# Minibinder variants against a bacterial DUF922 domain-containing protein

Target sequence: MIKRFLVLSFVLILGFANAQDKIFWDKNRKLEWTDFQSGVKPNGSKTAATTFCGISYLLNSSTKKFTSKQVKIQSFFVPSKSWAHLEHKTDVILMHEQSHFDIAELFARRFRKLISDKNLDAKALQKYYERIYDDYKAYQQDYETVTNHGRIRDKQYEYSRKIDKEIEELSDFKI

Starting binder sequence: MLLRISPSSPSSFAALVIKEKEVDKDGKGKRKILEVMAFFAHHYFLSDDDDDEEEVEENLEEFLEFVEEVLQ

Predicted complex (target, then binder):
């Protein structure tokens, strides 16, 4: 009887969390496999994990012209859309997925730097963001190619260290 | 409003979404609130074999359903 009540309570808590979820990037808050909360695909699927992340900006301005002070830029991970099969929940694969999210932060910081010295309007801001979006996709493609989708361990470690270094070099542009 | 969908590879999908709102705040003057979000799905495949087109299409359909939910 007590086990049934604990299970029901756990399910209800997961239901509430599922409605709201973004994890914002933080140097001191690494992803854990418990953050991958979506239902897994059936056995026999070739897809072993999915990392769902993003980059957003919020413009809040009372004038047509503004500066970066009116623009909040965030990188985020979406737990309710991210998942992994149990047999693939390893430290090396987690590093690969974490690096996808780290690249989102790298490009959030590149975006903050790009606009930091500019007089902006909404059109210019969007044009800069779309450049960041395109460059992010190219960087992610290079990451996957160089690491062979995380399968080349030494390239995975090397690339993850490269991303960490590039983020640190942009420490003036953290949120 | 959906601005872009970018199938950059079989393993990676991207979408760019804009939500715009003008808000009249405390008397005269409107504030423009614009939220722009790029969503990225990065799929980890077990092998380099890309001949499972059905799974790639299924992954894309799930991604597009999510984008549609965000647009609601």
């Amino acid at each position: 009887m007590i086990k049934r009540f604990l299970v029901l309570s756990f399910v209800l808590i997961l239901g509430f969390a599922n409605a709201q979820d973004k994890i914002f990037w933080d140097k001191n808050r690494k992803l854990e496999w418990t953050d991958f909360q979506s239902g897994v695909k059936p056995n026999g699927s070739k897809t072993a994990a999915t990392t769902f992340c993003g980059i957003s900006y919020l413009l809040n301005s009372s004038t047509k012209k503004f500066t970066s002070k009116q623009v909040k830029i965030q990188s985020f991970f979406v737990p309710s859309k991210s998942w992994a099969h149990l047999e693939h929940k390893t430290d090396v694969i987690l590093m690969h997925e974490q690096s996808h999210f780290d690249i989102a932060e790298l490009f959030a910081r590149r975006f903050r730097k790009l606009i930091s010295d500019k007089n902006l309007d909404a059109k210019a801001l969007q044009k800069y963001y779309e450049r960041i979006y395109d460059d992010y996709k190219a960087y992610q493609q290079d990451y996957e190619t160089v690491t062979n989708h995380g399968r080349i361990r030494d390239k995975q470690y090397e690339y993850s260290r490269k991303i960490d270094k590039e983020i640190e070099e942009l420490s003036d542009f953290k949120i | 409003m959906l601005l872009r969908i970018s199938p950059s590879s079989p393993s990676s999908f991207a979408a760019l979404v804009i939500k715009e709102k003008e808000v009249d705040k405390d008397g005269k003057g409107k504030r423009k609130i614009l939220e722009v979000m790029a969503f990225f799905a990065h799929h980890y495949f077990l092998s380099d074999d890309d001949d499972d087109e059905e799974e790639v299409e299924e992954n894309l359909e799930e991604f597009l359903e999510f984008v549609e939910e965000v647009l609601q």

The site ran along an exposed target strand, from Ala48 to Ser61, which paired with the third strand of the 72-residue binder. The binder's first two strands faced the target helix carrying Tyr129 and Tyr133. The loop after its third strand reached target Lys46 and Arg151, and its helix covered target Phe52 and Lys81.

All structures and binding outcomes here were computed, with no experiments behind them. Each variant was compared with the parent sequence, meaning the best design up to that point. Residues belong to the binder unless marked as the target's.

## 1. L16F/F66V

All told, the L16F/F66V variant was predicted to bind more weakly. On the second strand, Phe16 met target Tyr129, Glu130 and Tyr133, as leucine had. In the helix, Val66 still touched target Phe52 and Lys81. A small valine may cover that patch less well than an aromatic ring, though either replacement could have been responsible.

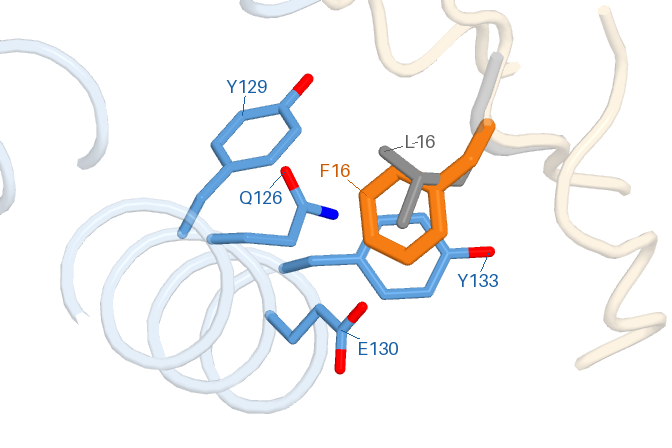
L16F beside target Tyr129, Glu130 and Tyr133, with the old side chain in gray, the new one in orange and target residues in blue. These views use one predicted model apiece and draw its polar contacts as dashes; the text goes by what most predictions agree on, which may be fewer bonds.

## 2. I18N/H43F

For I18N/H43F, predicted binding was steady, and the parent sequence was kept. On the third strand, Phe43 gave up histidine's hydrogen bond to target Thr50 but added contact with target Phe52, possibly an even trade. Asn18 lost isoleucine's faint contact with target Gln126.

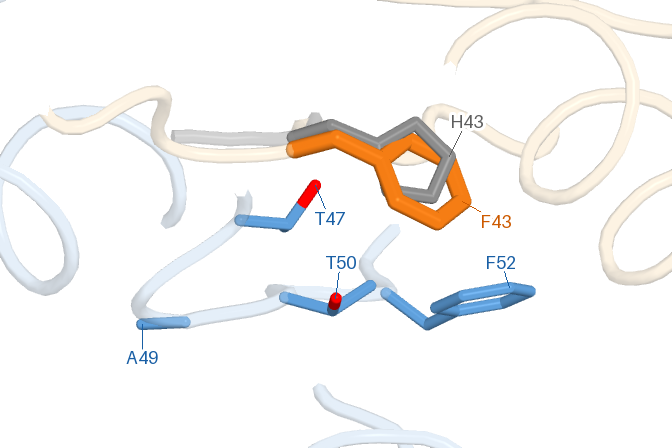
H43F with target Thr47, Ala49, Thr50 and Phe52.

## 3. A38G/E55P

A38G/E55P reduced predicted target engagement relative to the parent sequence. Gly38 kept its backbone hydrogen bonds but lacked the methyl group that had rested on target Tyr133. In the helix, Pro55 lost glutamate's hydrogen bonds to target Ser45, Lys46 and Thr47. Either loss could have mattered, and both glycine and proline can unsettle secondary structure.

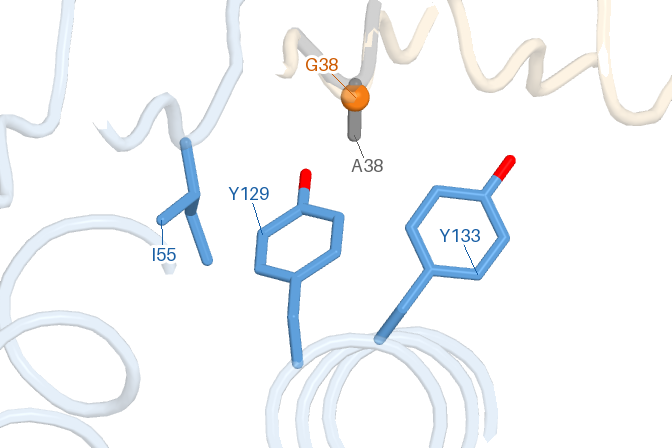
A38G with target Ile55, Tyr129 and Tyr133.

## 4. S8A/A38L

The S8A/A38L variant was predicted to bind more weakly. Loop position 8 only grazed the target with either residue. Leu38 reached target Tyr129 as well as Tyr133, while Leu16 lost its packing against target Glu130 and Tyr133. The larger side chain may have pushed its neighbour off the target helix.

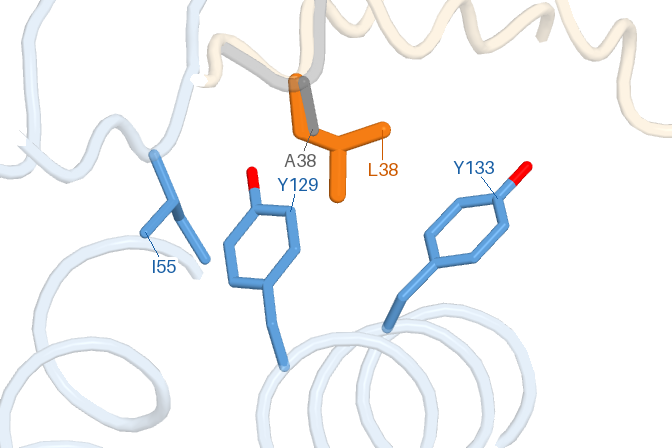
A38L with target Ile55, Tyr129 and Tyr133.

## 5. I33Q/M37E

For I33Q/M37E, predicted binding was higher, and this variant became the parent sequence. Both positions lay on the third strand. Glu37 kept methionine's contact with target Ser56 and added a salt bridge to target Lys22. Gln33 settled against target Leu58 and Asn60, which isoleucine had only brushed. The new charge pair is a plausible cause, but it was not tested alone.

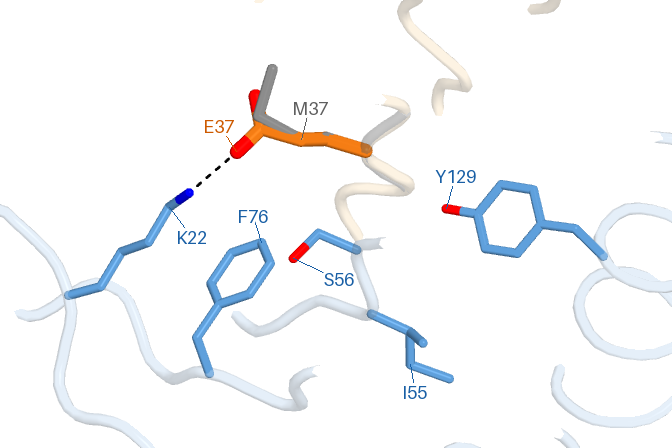
M37E with target Lys22, Ser56 and Phe76.

## 6. Q33I/V36A

Q33I/V36A improved predicted target engagement, and both replacements were carried forward. Position 33 returned to isoleucine and its marginal contacts. Ala36 kept valine's backbone pairing with target Tyr57 and its packing against target Tyr57 and Tyr129. Leu2 and Ala14 gained contacts with the target helix, so a smaller residue at 36 may have let the sheet sit closer.

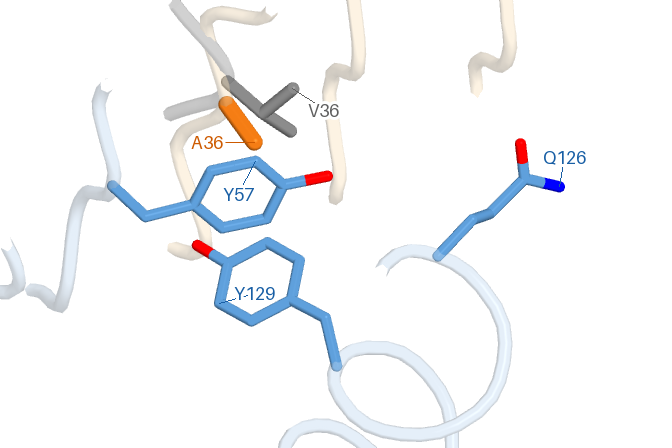
V36A with target Tyr57, Gln126 and Tyr129.

## 7. L16Y/E35L

All told, the L16Y/E35L variant was predicted to bind about as well as the parent sequence, and it was not adopted. Tyr16 kept leucine's packing and added a hydrogen bond to target Glu130, but Arg4 lost its salt bridge to that residue, perhaps cancelling the gain. Leu35 retained contact with target Leu58 and also reached target Phe16.

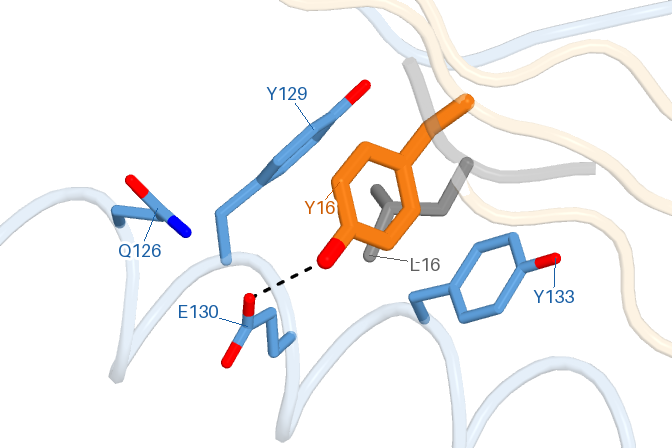
L16Y with target Tyr129, Glu130 and Tyr133.

## 8. S6W/A36E

For S6W/A36E, predicted binding was far lower. On the first strand, Trp6 exchanged serine's hydrogen bond to target Lys137 for contact with target Tyr133. Glu36 added a hydrogen bond to target Tyr57, but its charge lay against target Tyr57 and Tyr129 without a salt bridge. Leu2 and Arg4 lost packing against the target helix. Partial burial of the acid, the bulk of tryptophan, or both could explain the drop.

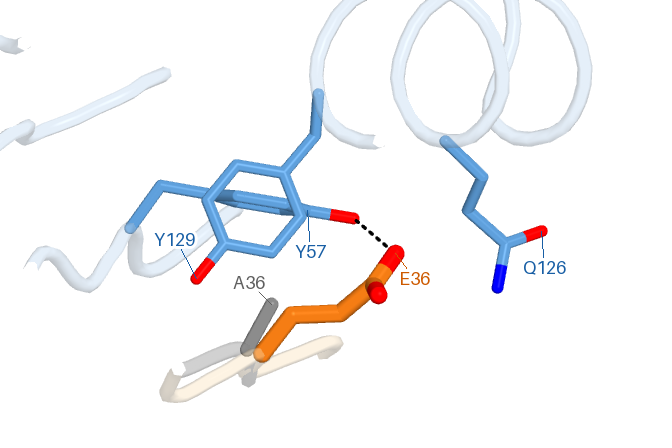
A36E with target Tyr57, Gln126 and Tyr129.

## 9. R31K/L34T

With R31K/L34T, predicted target engagement was comparable to that of the parent sequence, which stayed in place. Early in the third strand, Lys31 kept a hydrogen bond to target Asn60 but lost arginine's packing against target Ser61 and Ser62. Thr34 remained paired with target Leu59 and traded contact with target Phe66 and Ala122 for target Tyr57. This end of the strand appeared tolerant of smaller side chains.

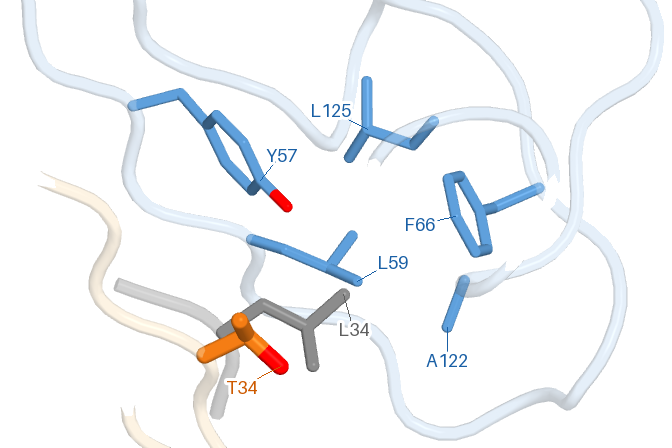
L34T with target Tyr57, Leu59, Phe66 and Ala122.

## 10. I33M/E69D

The I33M/E69D variant was predicted to bind more weakly. Met33 lay more firmly against target Leu58 than isoleucine had. Near the end of the helix, Asp69 lost glutamate's salt bridge to target Lys81. Aspartate carries the same charge but is one carbon shorter, so insufficient reach is a likely explanation.

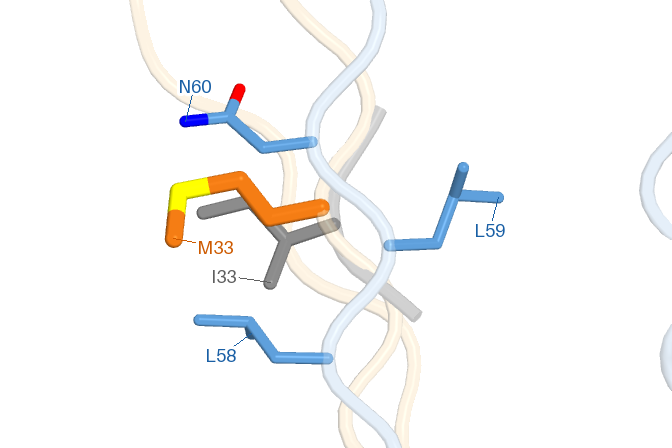
I33M with target Leu58, Leu59 and Asn60.

## 11. L34T/F39L

For L34T/F39L, predicted binding was higher, making this the new parent sequence. Thr34 again exchanged target Phe66 and Ala122 for target Tyr57. Leu39 only skimmed target Phe76, where phenylalanine had packed. Further along the strand, Phe40 gained contact with target Cys53 and His100, and His42 gained a hydrogen bond to target Glu97.

Less bulk at 39 may have helped these neighbours settle. L34T had brought no gain alongside R31K, which points toward F39L without isolating it.

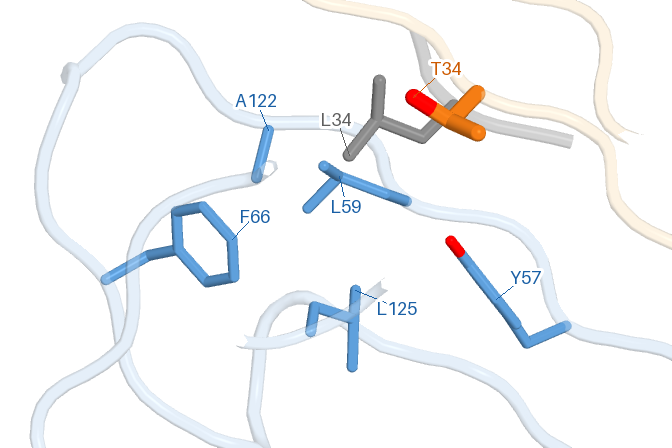
L34T with target Tyr57, Leu59, Phe66 and Ala122.

## 12. A15Y/H42S

A15Y/H42S reduced predicted target engagement. Ser42 preserved the backbone pairing with target Thr51 and the hydrogen bonds to target His100 and Glu144, but lost histidine's bond to target Glu97. Serine may be too short to span this polar cluster. On the second strand, Tyr15 also lost the backbone hydrogen bond that alanine had made to target Tyr133.

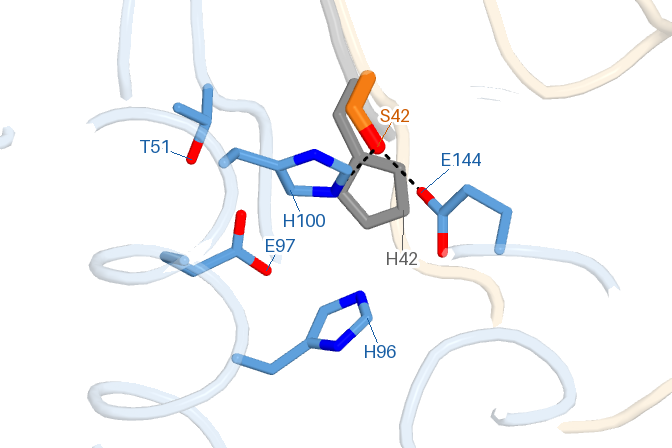
H42S with target Thr51, Glu97, His100 and Glu144.

## 13. I18Y/A38F

All told, the I18Y/A38F variant was predicted to bind far more weakly. It could not be placed reliably on the target, so its contacts were unknown. In the parent sequence, Ile18 had touched target Gln126 and Ala38 had rested against target Tyr133. Aromatic rings at these positions may have overfilled the space between the binder sheet and the target helix.

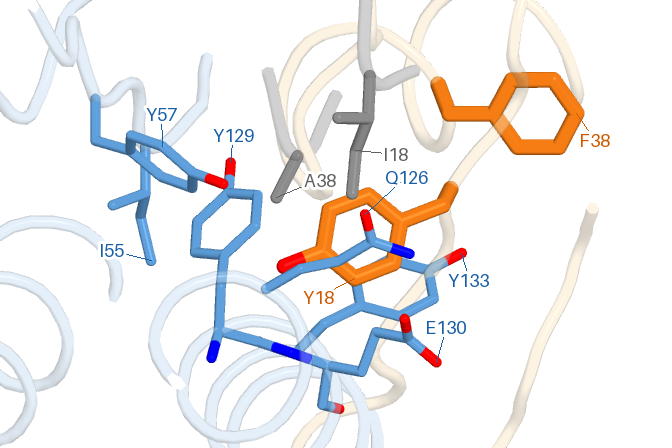
I18Y/A38F laid onto the parent sequence's pose, with target Ile55, Gln126, Tyr129 and Tyr133.

## 14. A36N/D52E

For A36N/D52E, predicted binding was lower. Asn36 kept alanine's contacts and added hydrogen bonds to target Gln126 and Tyr129, but Ile18 lost contact with target Gln126 and Thr34 with target Tyr57. In the loop, Glu52 held aspartate's salt bridge to target Lys46 without the accompanying packing. The new hydrogen bonds may not have repaid the disturbed fit.

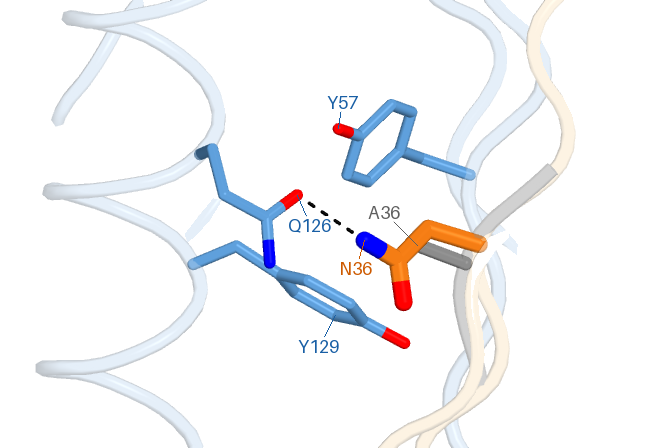
A36N with target Tyr57, Gln126 and Tyr129.

## 15. R31K/A36L

R31K/A36L reduced predicted target engagement relative to the parent sequence. Lys31 kept the hydrogen bond to target Asn60 but left target Ser62, and Lys32 lost its backbone pairing with target Ser61. Leu36 extended to target Gln126, while Ile18 and Thr34 lost the same contacts as with Asn36. That shared pattern suggests a size limit at 36, whatever the polarity.

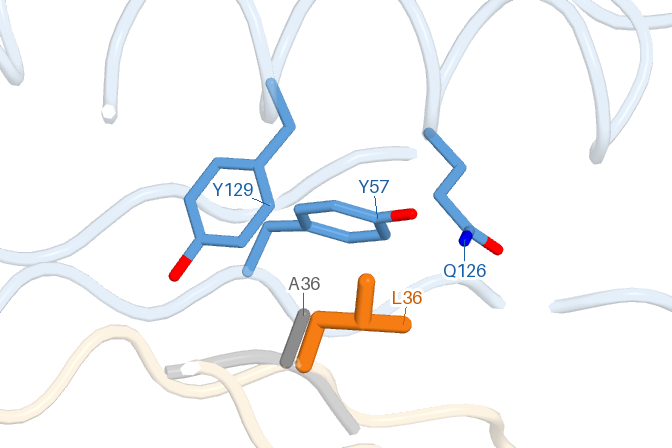
A36L with target Tyr57, Gln126 and Tyr129.

## 16. I18V/L46F

The I18V/L46F variant was predicted to bind far more weakly. The shorter Val18 retained little contact with target Gln126. In the loop, Phe46 still lay against target Ala48 and His88 but lost leucine's backbone hydrogen bond to target Arg151, and His43 lost contact with target Thr47. The ring may have shifted the loop, although these modest changes do not explain so large a drop.

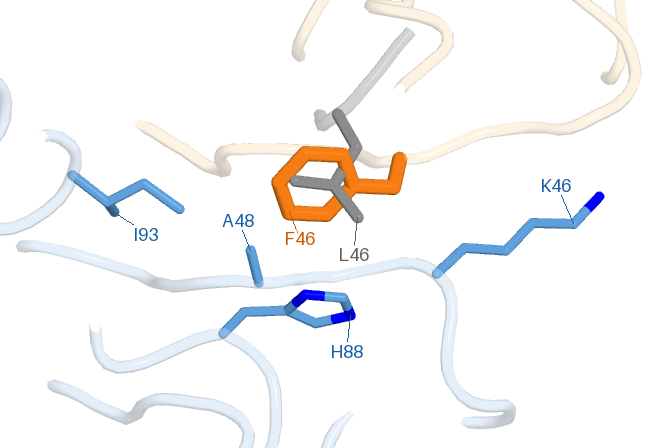
L46F with target Lys46, Ala48, His88 and Ile93.

## 17. L16V/H42Y

For L16V/H42Y, predicted binding was far lower, and no dependable bound structure emerged. In the parent sequence, Leu16 had covered target Tyr129 and Tyr133, and His42 had hydrogen-bonded to target Glu97, His100 and Glu144. Tyrosine may have been too large for that cluster, or valine too short to reach the target helix.

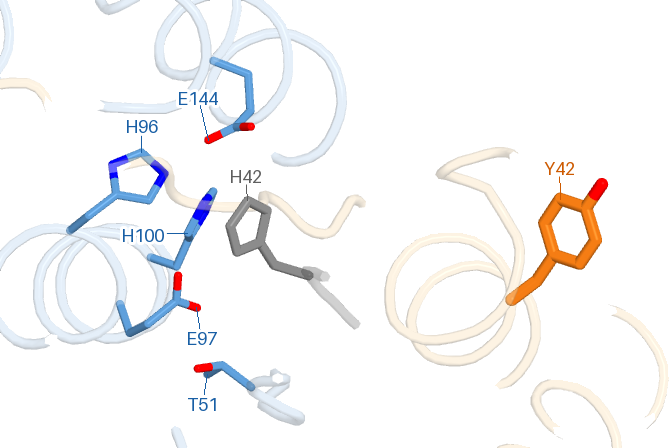
H42Y laid onto the parent sequence's pose, with target Thr51, Glu97, His100 and Glu144.

## 18. D48W/F66V

D48W/F66V reduced predicted target engagement. In the loop, Trp48 lay against target Arg151 but could not replace aspartate's salt bridge. Val66 kept contact with target Phe52 and Lys81 but no longer reached target Val78. Phe40 and His42 also lost contacts. Both variants containing F66V fell behind, suggesting a preference for the ring, though each carried a second replacement.

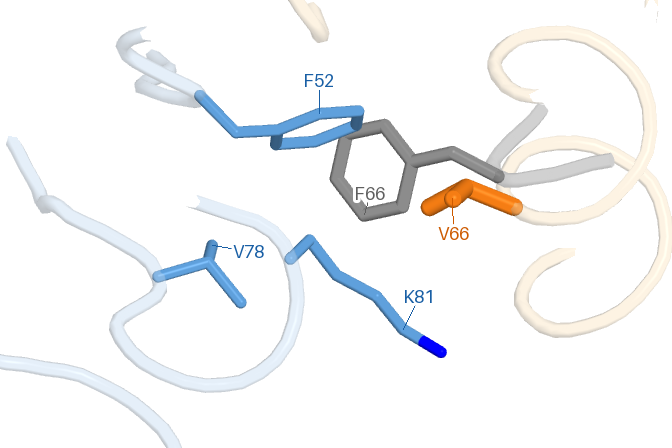
F66V with target Phe52, Val78 and Lys81.

## Final design

Variant 11 was the best overall, with a confidently modelled interface and far better predicted binding than the start. It differed from the starting sequence by L34T/V36A/M37E/F39L, all on the third strand.

Final binder sequence: MLLRISPSSPSSFAALVIKEKEVDKDGKGKRKITEAEALFAHHYFLSDDDDDEEEVEENLEEFLEFVEEVLQ

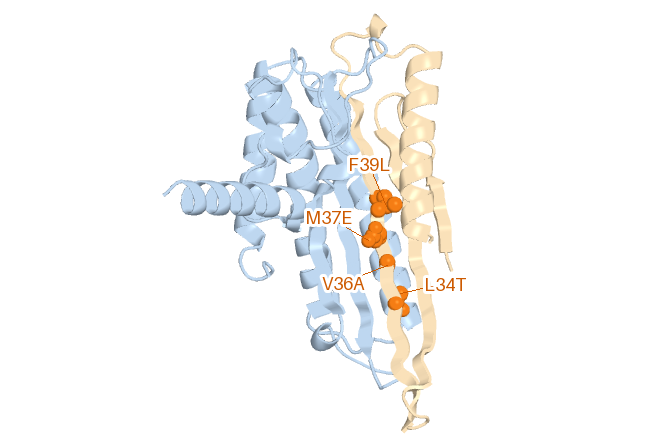
The whole final complex, with the target in pale blue, the binder in pale orange and the L34T/V36A/M37E/F39L side chains as orange spheres.

## What this target wants from a binder

The predictions favor a strand, here positions 32 to 44, that pairs its backbone with the target's exposed strand. Because replacements came in pairs, the preferences at individual positions are inferences.

Alanine suited positions 36 and 38, which faced target Tyr57, Tyr129 and Tyr133. The favored strand also had threonine at 34, glutamate at 37 for target Lys22, and leucine at 39. Phe40 and Tyr44 supplied aromatic packing but were never varied. Histidine at 42 fitted the cluster of target Glu97, His100 and Glu144, where variants with a smaller or larger residue fared worse.

Around that strand, the predictions favor leucine at 16 and 46, isoleucine at 18 and phenylalanine at 66. They also favor acidic side chains within reach of their partners: Asp48 for target Arg151, Asp52 for target Lys46, Glu55 for target Ser45 and Thr47, and Glu69 for target Lys81.

They argue against bulk or charge at 36, glycine or large residues at 38, proline at 55 and a shortened acid at 69. Extra contacts at a replaced residue often brought no predicted gain when its neighbours lost theirs.